Antibody Fv designs against a DUF2783 domain-containing protein

The starting design was an antibody Fv modeled against a helical surface of a DUF2783 domain-containing protein from Tardibacter chloracetimidivorans. All structures and effects on binding described here were computed, and none was tested experimentally.

Target sequence: MEVQMPKALTEDERHILKRLNGDVSTSDLVQMLFDLAGHLERDGQLACAKLASVAAMRLERQETSIH

Starting design: VH: QVQLQESGPGLVKPSETLSLTCAVSGYSIGDEYVHGWIRQPPGKGLEWIGSILSKSYTTYNPSLKSRVTISVDTSKNQFSLKLSSVTAADTAVYYCAGTHILEDTFDNWGQGTLVTVSS VL: QSVLTQPPSVSAAPGQKVTISCSGSSSNIGNYGVSWYQQLPGTAPKRLIYDNKPSSSGIPDRFSGSKSGTSATLGITGLQTGDEADYYCGTKDISGPIVFGGGTKLEIK

Predicted structure:
Amino acid sequence: MEVQMPKALTEDERHILKRLNGDVSTSDLVQMLFDLAGHLERDGQLACAKLASVAAMRLERQETSIH
Amino acid sequence: QVQLQESGPGLVKPSETLSLTCAVSGYSIGDEYVHGWIRQPPGKGLEWIGSILSKSYTTYNPSLKSRVTISVDTSKNQFSLKLSSVTAADTAVYYCAGTHILEDTFDNWGQGTLVTVSS
Amino acid sequence: QSVLTQPPSVSAAPGQKVTISCSGSSSNIGNYGVSWYQQLPGTAPKRLIYDNKPSSSGIPDRFSGSKSGTSATLGITGLQTGDEADYYCGTKDISGPIVFGGGTKLEIK
């Protein structure tokens, strides 16, 4: 059985992880998920990009209804 | 069923701000929809102005980005366009539009409203 | 200058077939489904075709879309005088914008 080496993080992925290391608001997480969707899209991961966008929209909707 | 309707002044003076509102019925803006604005100068083609995916995430045409703000008011089920420092080149029919996030182009359009920039 | 290239006009007789071409690049048509919009005089654009399929169940089956590489085609058969309109192709670009063709005026003669 051959162990596949982990893929190295892109600059965009490193940027996202650095932002998560601080205090983040729901609005920040929504922004980061849309940024992630853009990165996934440019990398050819169109279905995953749509998933990230939907997650962002639902997270924002949940925050609004908590008011 | 689904309806989008533009409203706002049809005449704007040069250097002022063009301001339009789009009222949405038939679905909630807070659902997984993307909303945007497209304009069409008289006798010319369609130009995408920008899209709003959430209160905190908008995308803009780079040629307009410095002058454009798109925002959403979920409590009124409306979204809006502000375009600052207008000139005669901004005279156009302005359309609001929307589509589900799983699609990439707009399928629901308002009827359009002509905005004339004139002194 | 439109990002996508369309012929400025096409014409055909009632009952005939016409095709309208749309030429783009790998960053737009090559990556995304193409939409076709009909704009009747004085009206808003109506999306007829999304990703080579009817945009809704009310779209007549005489409208069809196809795509090959970085080019797309709208086909219209059984032309009627009510089909006289401007037609736009549109799609997403990988850089983020929605981009359109310059439009094609269809004349029914």

Numbering runs sequentially along each chain. H: and L: mark the binder's heavy and light chains, and unprefixed residues belong to the target. In CDR-H1, H:Asp31 and H:Glu32 formed salt bridges with Arg61, the latter also with Arg58. CDR-H2 lay across Gln31, Phe34, Met57 and Glu60. CDR-H3 held Lys50 through backbone hydrogen bonds and a salt bridge from H:Asp104, while the light chain met Glu41 and Arg42. Each design was made from, and compared with, the parent sequence, meaning the best one up to that point.

The first design carried H:S54G in CDR-H2, where the serine had rested against Phe34 and hydrogen-bonded to Glu60. The predicted verdict was improved binding, and this became the parent sequence. Glycine only grazed Met57 and Glu60, but the H:Ser56 backbone gained a hydrogen bond to Glu60, and H:Tyr57 gained one to Asp35. Glycine's small size and backbone freedom probably let the loop settle better.

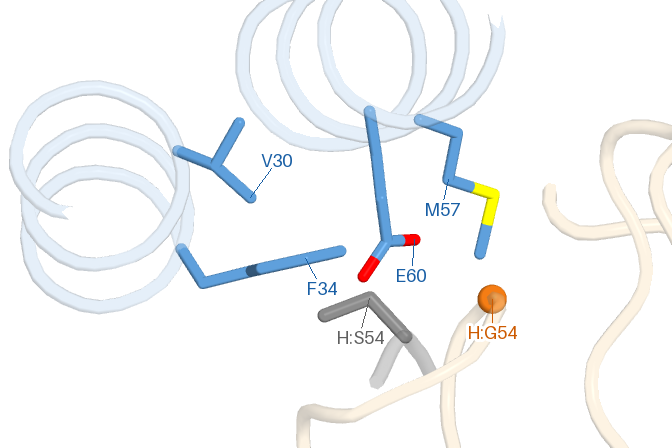
H:S54G near Phe34, Met57 and Glu60, with the old side chain in gray, the new residue in orange and target residues in blue. Throughout, dashed lines are the polar contacts of just the one model drawn; the text counts only contacts that most of the models share.

H:L102Q replaced a CDR-H3 leucine that only brushed Lys50 and Val54. With it in place, predicted binding was about the same, and the parent sequence stayed. Glutamine brushed Lys50, and the bond between H:Tyr57 and Asp35 was lost. Position 102 seemed to contribute little with either side chain.

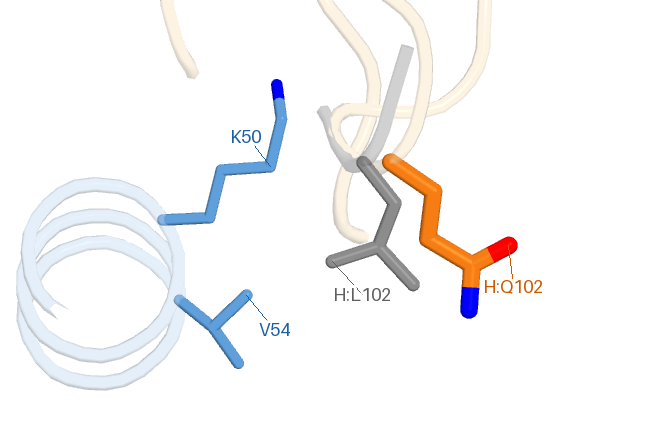
H:L102Q beside Lys50 and Val54.

H:E32P and H:Y57I came together. The glutamate had lain against Met57 and Arg58 and paired with Arg58 and Arg61, while the tyrosine had contacted Gln31 and Phe34 and bonded to Asp35. The variant was predicted to associate far less readily and was dropped. It could not be placed reliably on the target. Neither replacement could supply the old polar interactions, so either may have been responsible.

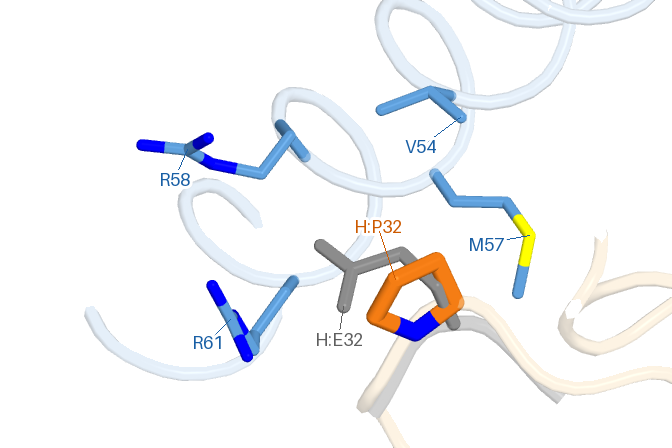
H:E32P with Val54, Met57, Arg58 and Arg61.

H:Y57V changed that tyrosine alone, at its contact with Gln31, Phe34 and Asp35. The modeled complex was far weaker than the parent's, and the design was set aside. No dependable binding geometry emerged. A short, nonpolar valine probably could neither span this patch nor offer Asp35 a hydrogen bond.

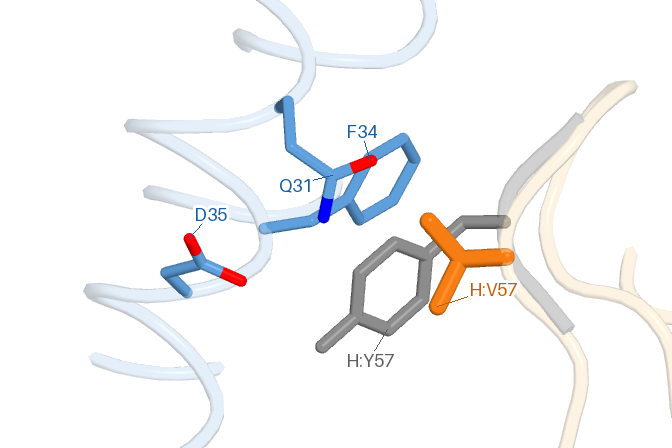
H:Y57V facing Gln31, Phe34 and Asp35.

The next design combined H:L53F and H:K55I. The leucine had sat against Phe34 and Met57, and the lysine had lain along Glu60, hydrogen-bonding to it and to Thr64. Per the model, the pair probably enhanced recognition of the target, and it entered the parent sequence. Phenylalanine contacted the same residues as leucine. Isoleucine kept the backbone bond to Glu60 and leaned on Glu60 and Thr64. Better nonpolar packing was a plausible cause, though neither substitution was tested alone.

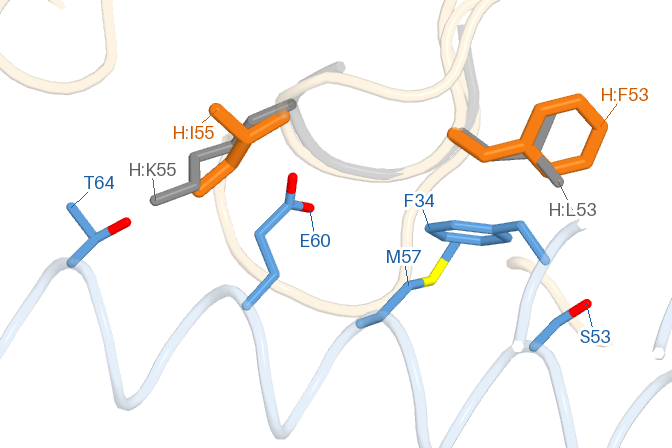
H:L53F and H:K55I among Phe34, Met57, Glu60 and Thr64.

H:I55P and H:Y57R altered the isoleucine bonded through its backbone to Glu60 and the tyrosine bonded to Asp35. The predicted verdict was greatly reduced binding, so the parent sequence was kept. The variant's placement was too uncertain to assign contacts. Proline lacks an amide hydrogen and restricts the backbone, which may have disrupted the hold on Glu60, but this design could not separate the two substitutions.

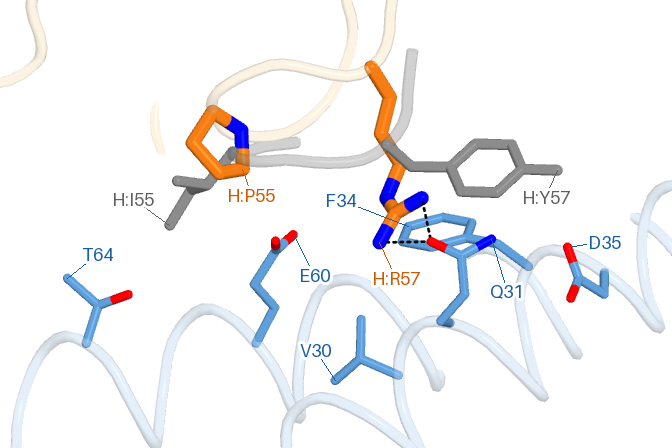
H:I55P and H:Y57R with Gln31, Phe34, Asp35, Glu60 and Thr64.

H:G54P was paired with L:Y32K. The glycine had lightly touched Met57 and Glu60, and the CDR-L1 tyrosine had bonded to Glu41 and rested on Glu41 and Leu46. With both in place, predicted binding was far weaker, and neither was retained. The model found no convincing arrangement. Proline may have prevented the loop shape that glycine allowed, although a cost from the lysine could not be excluded.

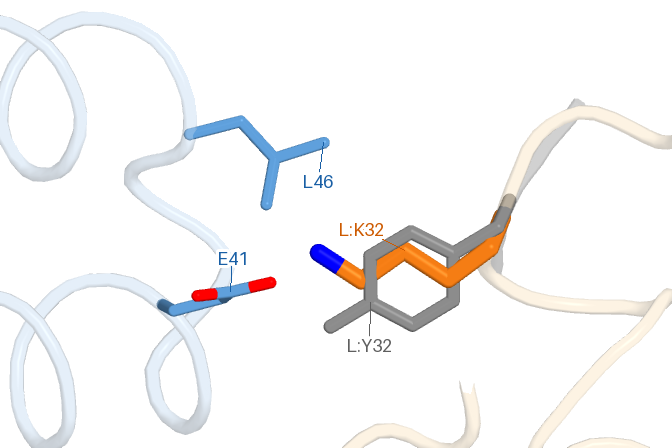
L:Y32K near Glu41 and Leu46, with the variant laid onto the parent's pose.

H:G54V changed the same glycine, alongside L:I94W at a CDR-L3 isoleucine lying against Glu41 and Arg42. This variant was expected to associate far less readily than the parent and was discarded. Its position on the target was unresolved. Both substitutions added bulk, so crowding at either site was possible.

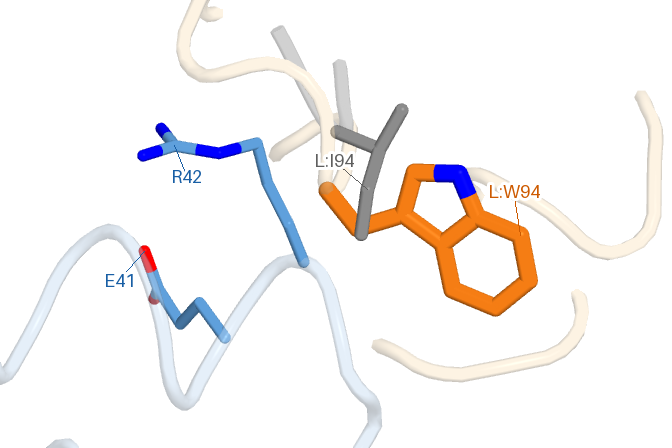
L:I94W beside Glu41 and Arg42.

H:Y57R was next combined with H:D104P. The tyrosine had covered Gln31, Phe34 and Asp35, and the aspartate had paired with Lys50 while sitting near the like-charged Glu41. The complex was predicted to be far less tight, leaving the parent sequence unchanged. No trustworthy contacts could be read. Losing the Lys50 salt bridge and stiffening CDR-H3 could have accounted for this, and the arginine's own effect remained unknown.

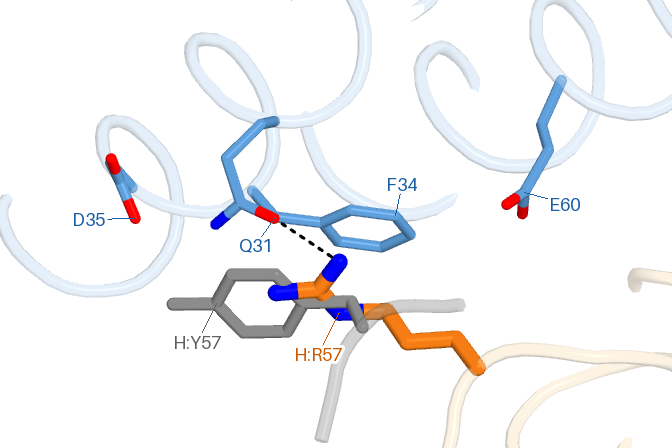
H:Y57R with Gln31, Phe34, Asp35 and Glu60.

H:Y57F and H:D104G changed the same two partners of Asp35 and Lys50. Per the model, they probably impaired recognition severely, and they were not carried forward. The Fv found no well-defined seat. Phenylalanine kept the ring but lacked the hydroxyl for Asp35, and glycine removed the charge facing Lys50. Either loss could have mattered.

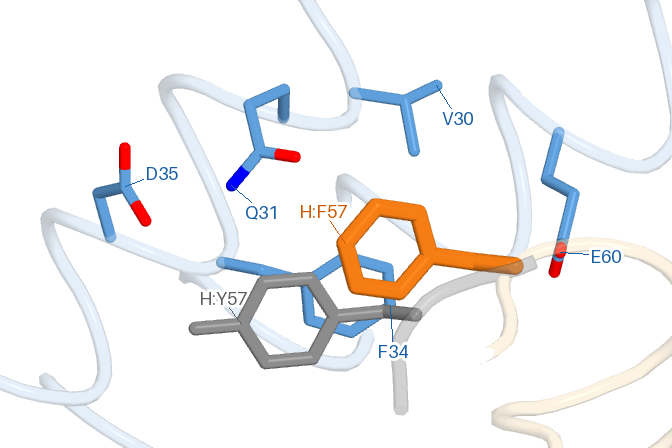
H:Y57F near Gln31, Phe34, Asp35 and Glu60.

Another design joined H:Y57F to H:I55T, changing both the tyrosine at Asp35 and the isoleucine against Glu60 and Thr64. The computed verdict was sharply reduced binding, and the parent sequence stood. Again the docking was uncertain. The missing hydroxyl was common to both H:Phe57 designs, which suggested that a ring alone was insufficient, though threonine also offered less nonpolar surface than isoleucine.

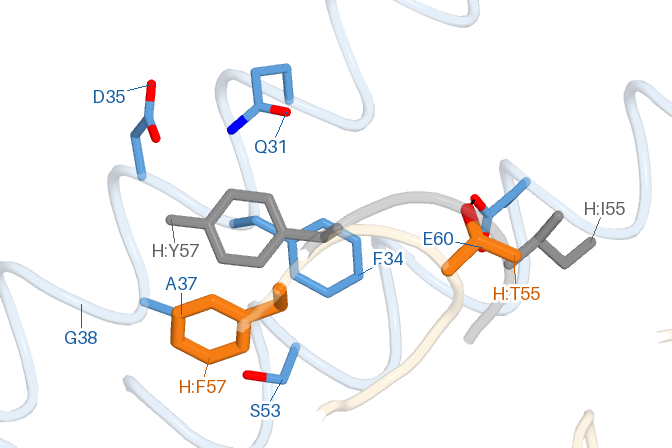
H:I55T and H:Y57F with Gln31, Phe34, Asp35 and Glu60.

H:G54N and H:S56L replaced the glycine near Met57 and Glu60 and a serine that bonded to Glu60 through both backbone and side chain. With these in place, predicted binding was far weaker, and the design was dropped. Asparagine contacted Met57 and bonded to Glu60, but leucine only skimmed Glu60. In CDR-H3, H:Ile101 gained contact with Val54 while H:Glu103 lost its backbone bond to Lys50. The new contacts apparently did not make up for the lost hydrogen bonds.

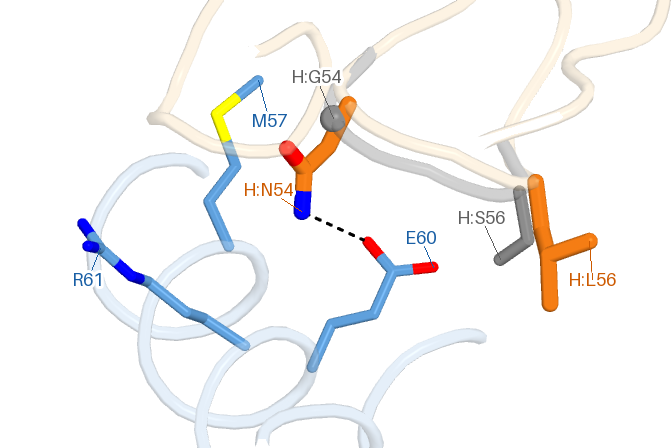
H:G54N and H:S56L near Met57, Glu60 and Arg61.

L:S95D changed a CDR-L3 serine that had no consistent contact with the target. The variant was predicted to associate about as readily as the parent and was not adopted. The aspartate also lacked a steady partner, which probably explained its neutral effect.

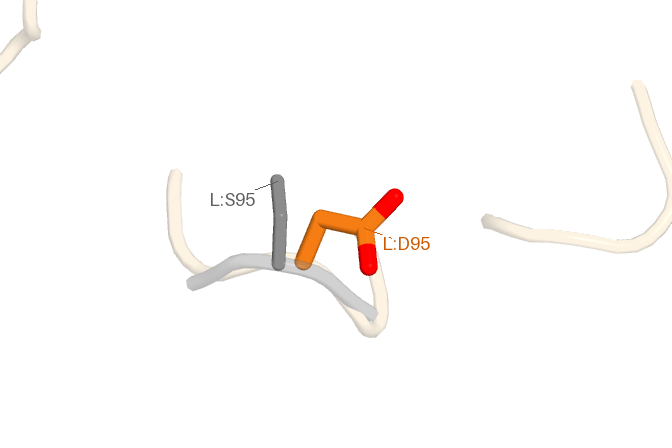
L:S95D, with no target residue close enough to be drawn.

L:Y32L replaced the tyrosine that bonded to Glu41 and lay against Glu41 and Leu46. The modeled complex was about as tight as before, so the parent sequence kept its tyrosine. Leucine retained only the Leu46 contact, suggesting that this hydrogen bond to Glu41 was dispensable.

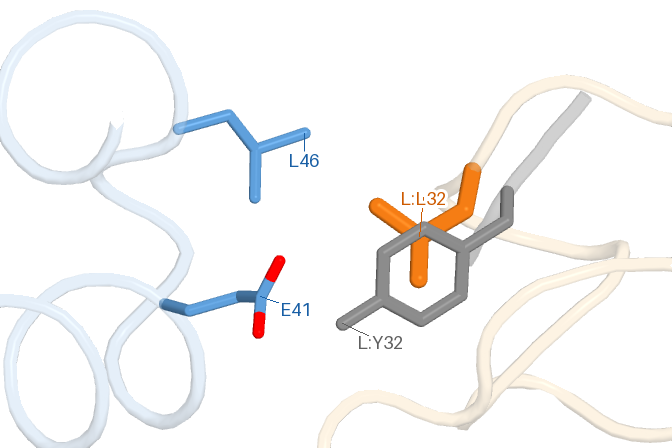
L:Y32L beside Glu41 and Leu46.

H:Y57R and L:S95D were then combined, changing the tyrosine at Gln31, Phe34 and Asp35 and the serine that had no steady partner. Per the model, the pair probably enhanced recognition, and it became the parent sequence. Arginine bonded to Gln31, lay against Phe34 and formed a salt bridge with Asp35, and the aspartate now paired with Arg42. H:Ser56 gained a bond to Gln31, and H:Asp104 was no longer close to Glu41, although L:Lys92 lost some packing there. Since L:S95D alone had been neutral, the gain probably required the arginine, by itself or in cooperation with the aspartate. The earlier H:Arg57 designs therefore likely suffered from their accompanying prolines.

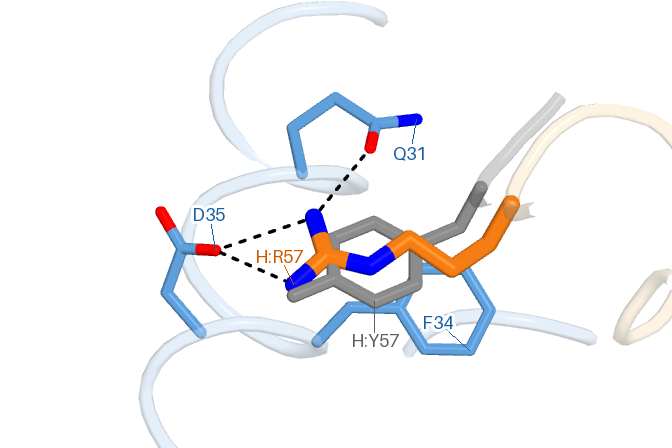
H:Y57R with Gln31, Phe34 and Asp35.

That design was the best overall, carrying H:L53F, H:S54G, H:K55I, H:Y57R and L:S95D. Its interface was modeled with confidence, and its predicted binding was far better than that of the starting design.

Final design: VH: QVQLQESGPGLVKPSETLSLTCAVSGYSIGDEYVHGWIRQPPGKGLEWIGSIFGISRTTYNPSLKSRVTISVDTSKNQFSLKLSSVTAADTAVYYCAGTHILEDTFDNWGQGTLVTVSS VL: QSVLTQPPSVSAAPGQKVTISCSGSSSNIGNYGVSWYQQLPGTAPKRLIYDNKPSSSGIPDRFSGSKSGTSATLGITGLQTGDEADYYCGTKDIDGPIVFGGGTKLEIK

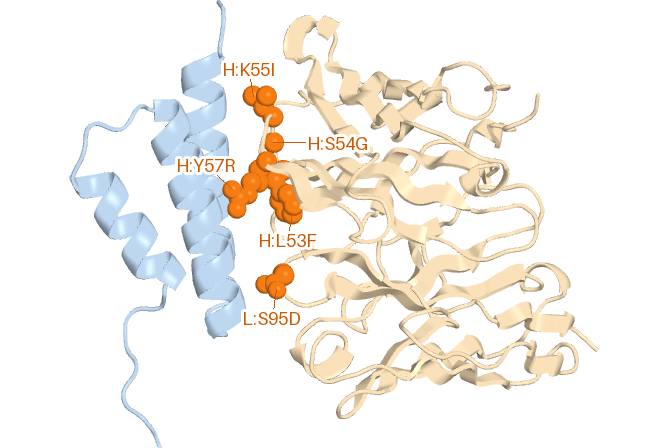
The final complex, with the target in pale blue, the binder in pale orange and side chains that differ from the start as orange spheres.

Overall, the predictions favored nonpolar contact with Phe34 and Met57, surrounded by complementary charges. In CDR-H2, they favored a long side chain at position 57 able to lie on Phe34 and donate a hydrogen bond to Asp35, namely arginine or tyrosine. They also favored glycine at 54, the hydrophobic pair H:Phe53 and H:Ile55, and H:Ser56 bonded to Glu60. The best design kept H:Ile101 against Ser53 and Met57, and L:Ile94 against Glu41 and Arg42. Its acidic residues faced Arg58 and Arg61 (H:Asp31, H:Glu32), Lys50 (H:Asp104) and Arg42 (L:Asp95), while L:Lys92 faced Glu41. H:Leu102 and L:Tyr32 tolerated glutamine and leucine, respectively. The predictions disfavored nonpolar residues at heavy position 57, larger residues at 54, prolines in the contact loops and removal of the acids at heavy positions 32 and 104, although most of that evidence came from paired substitutions.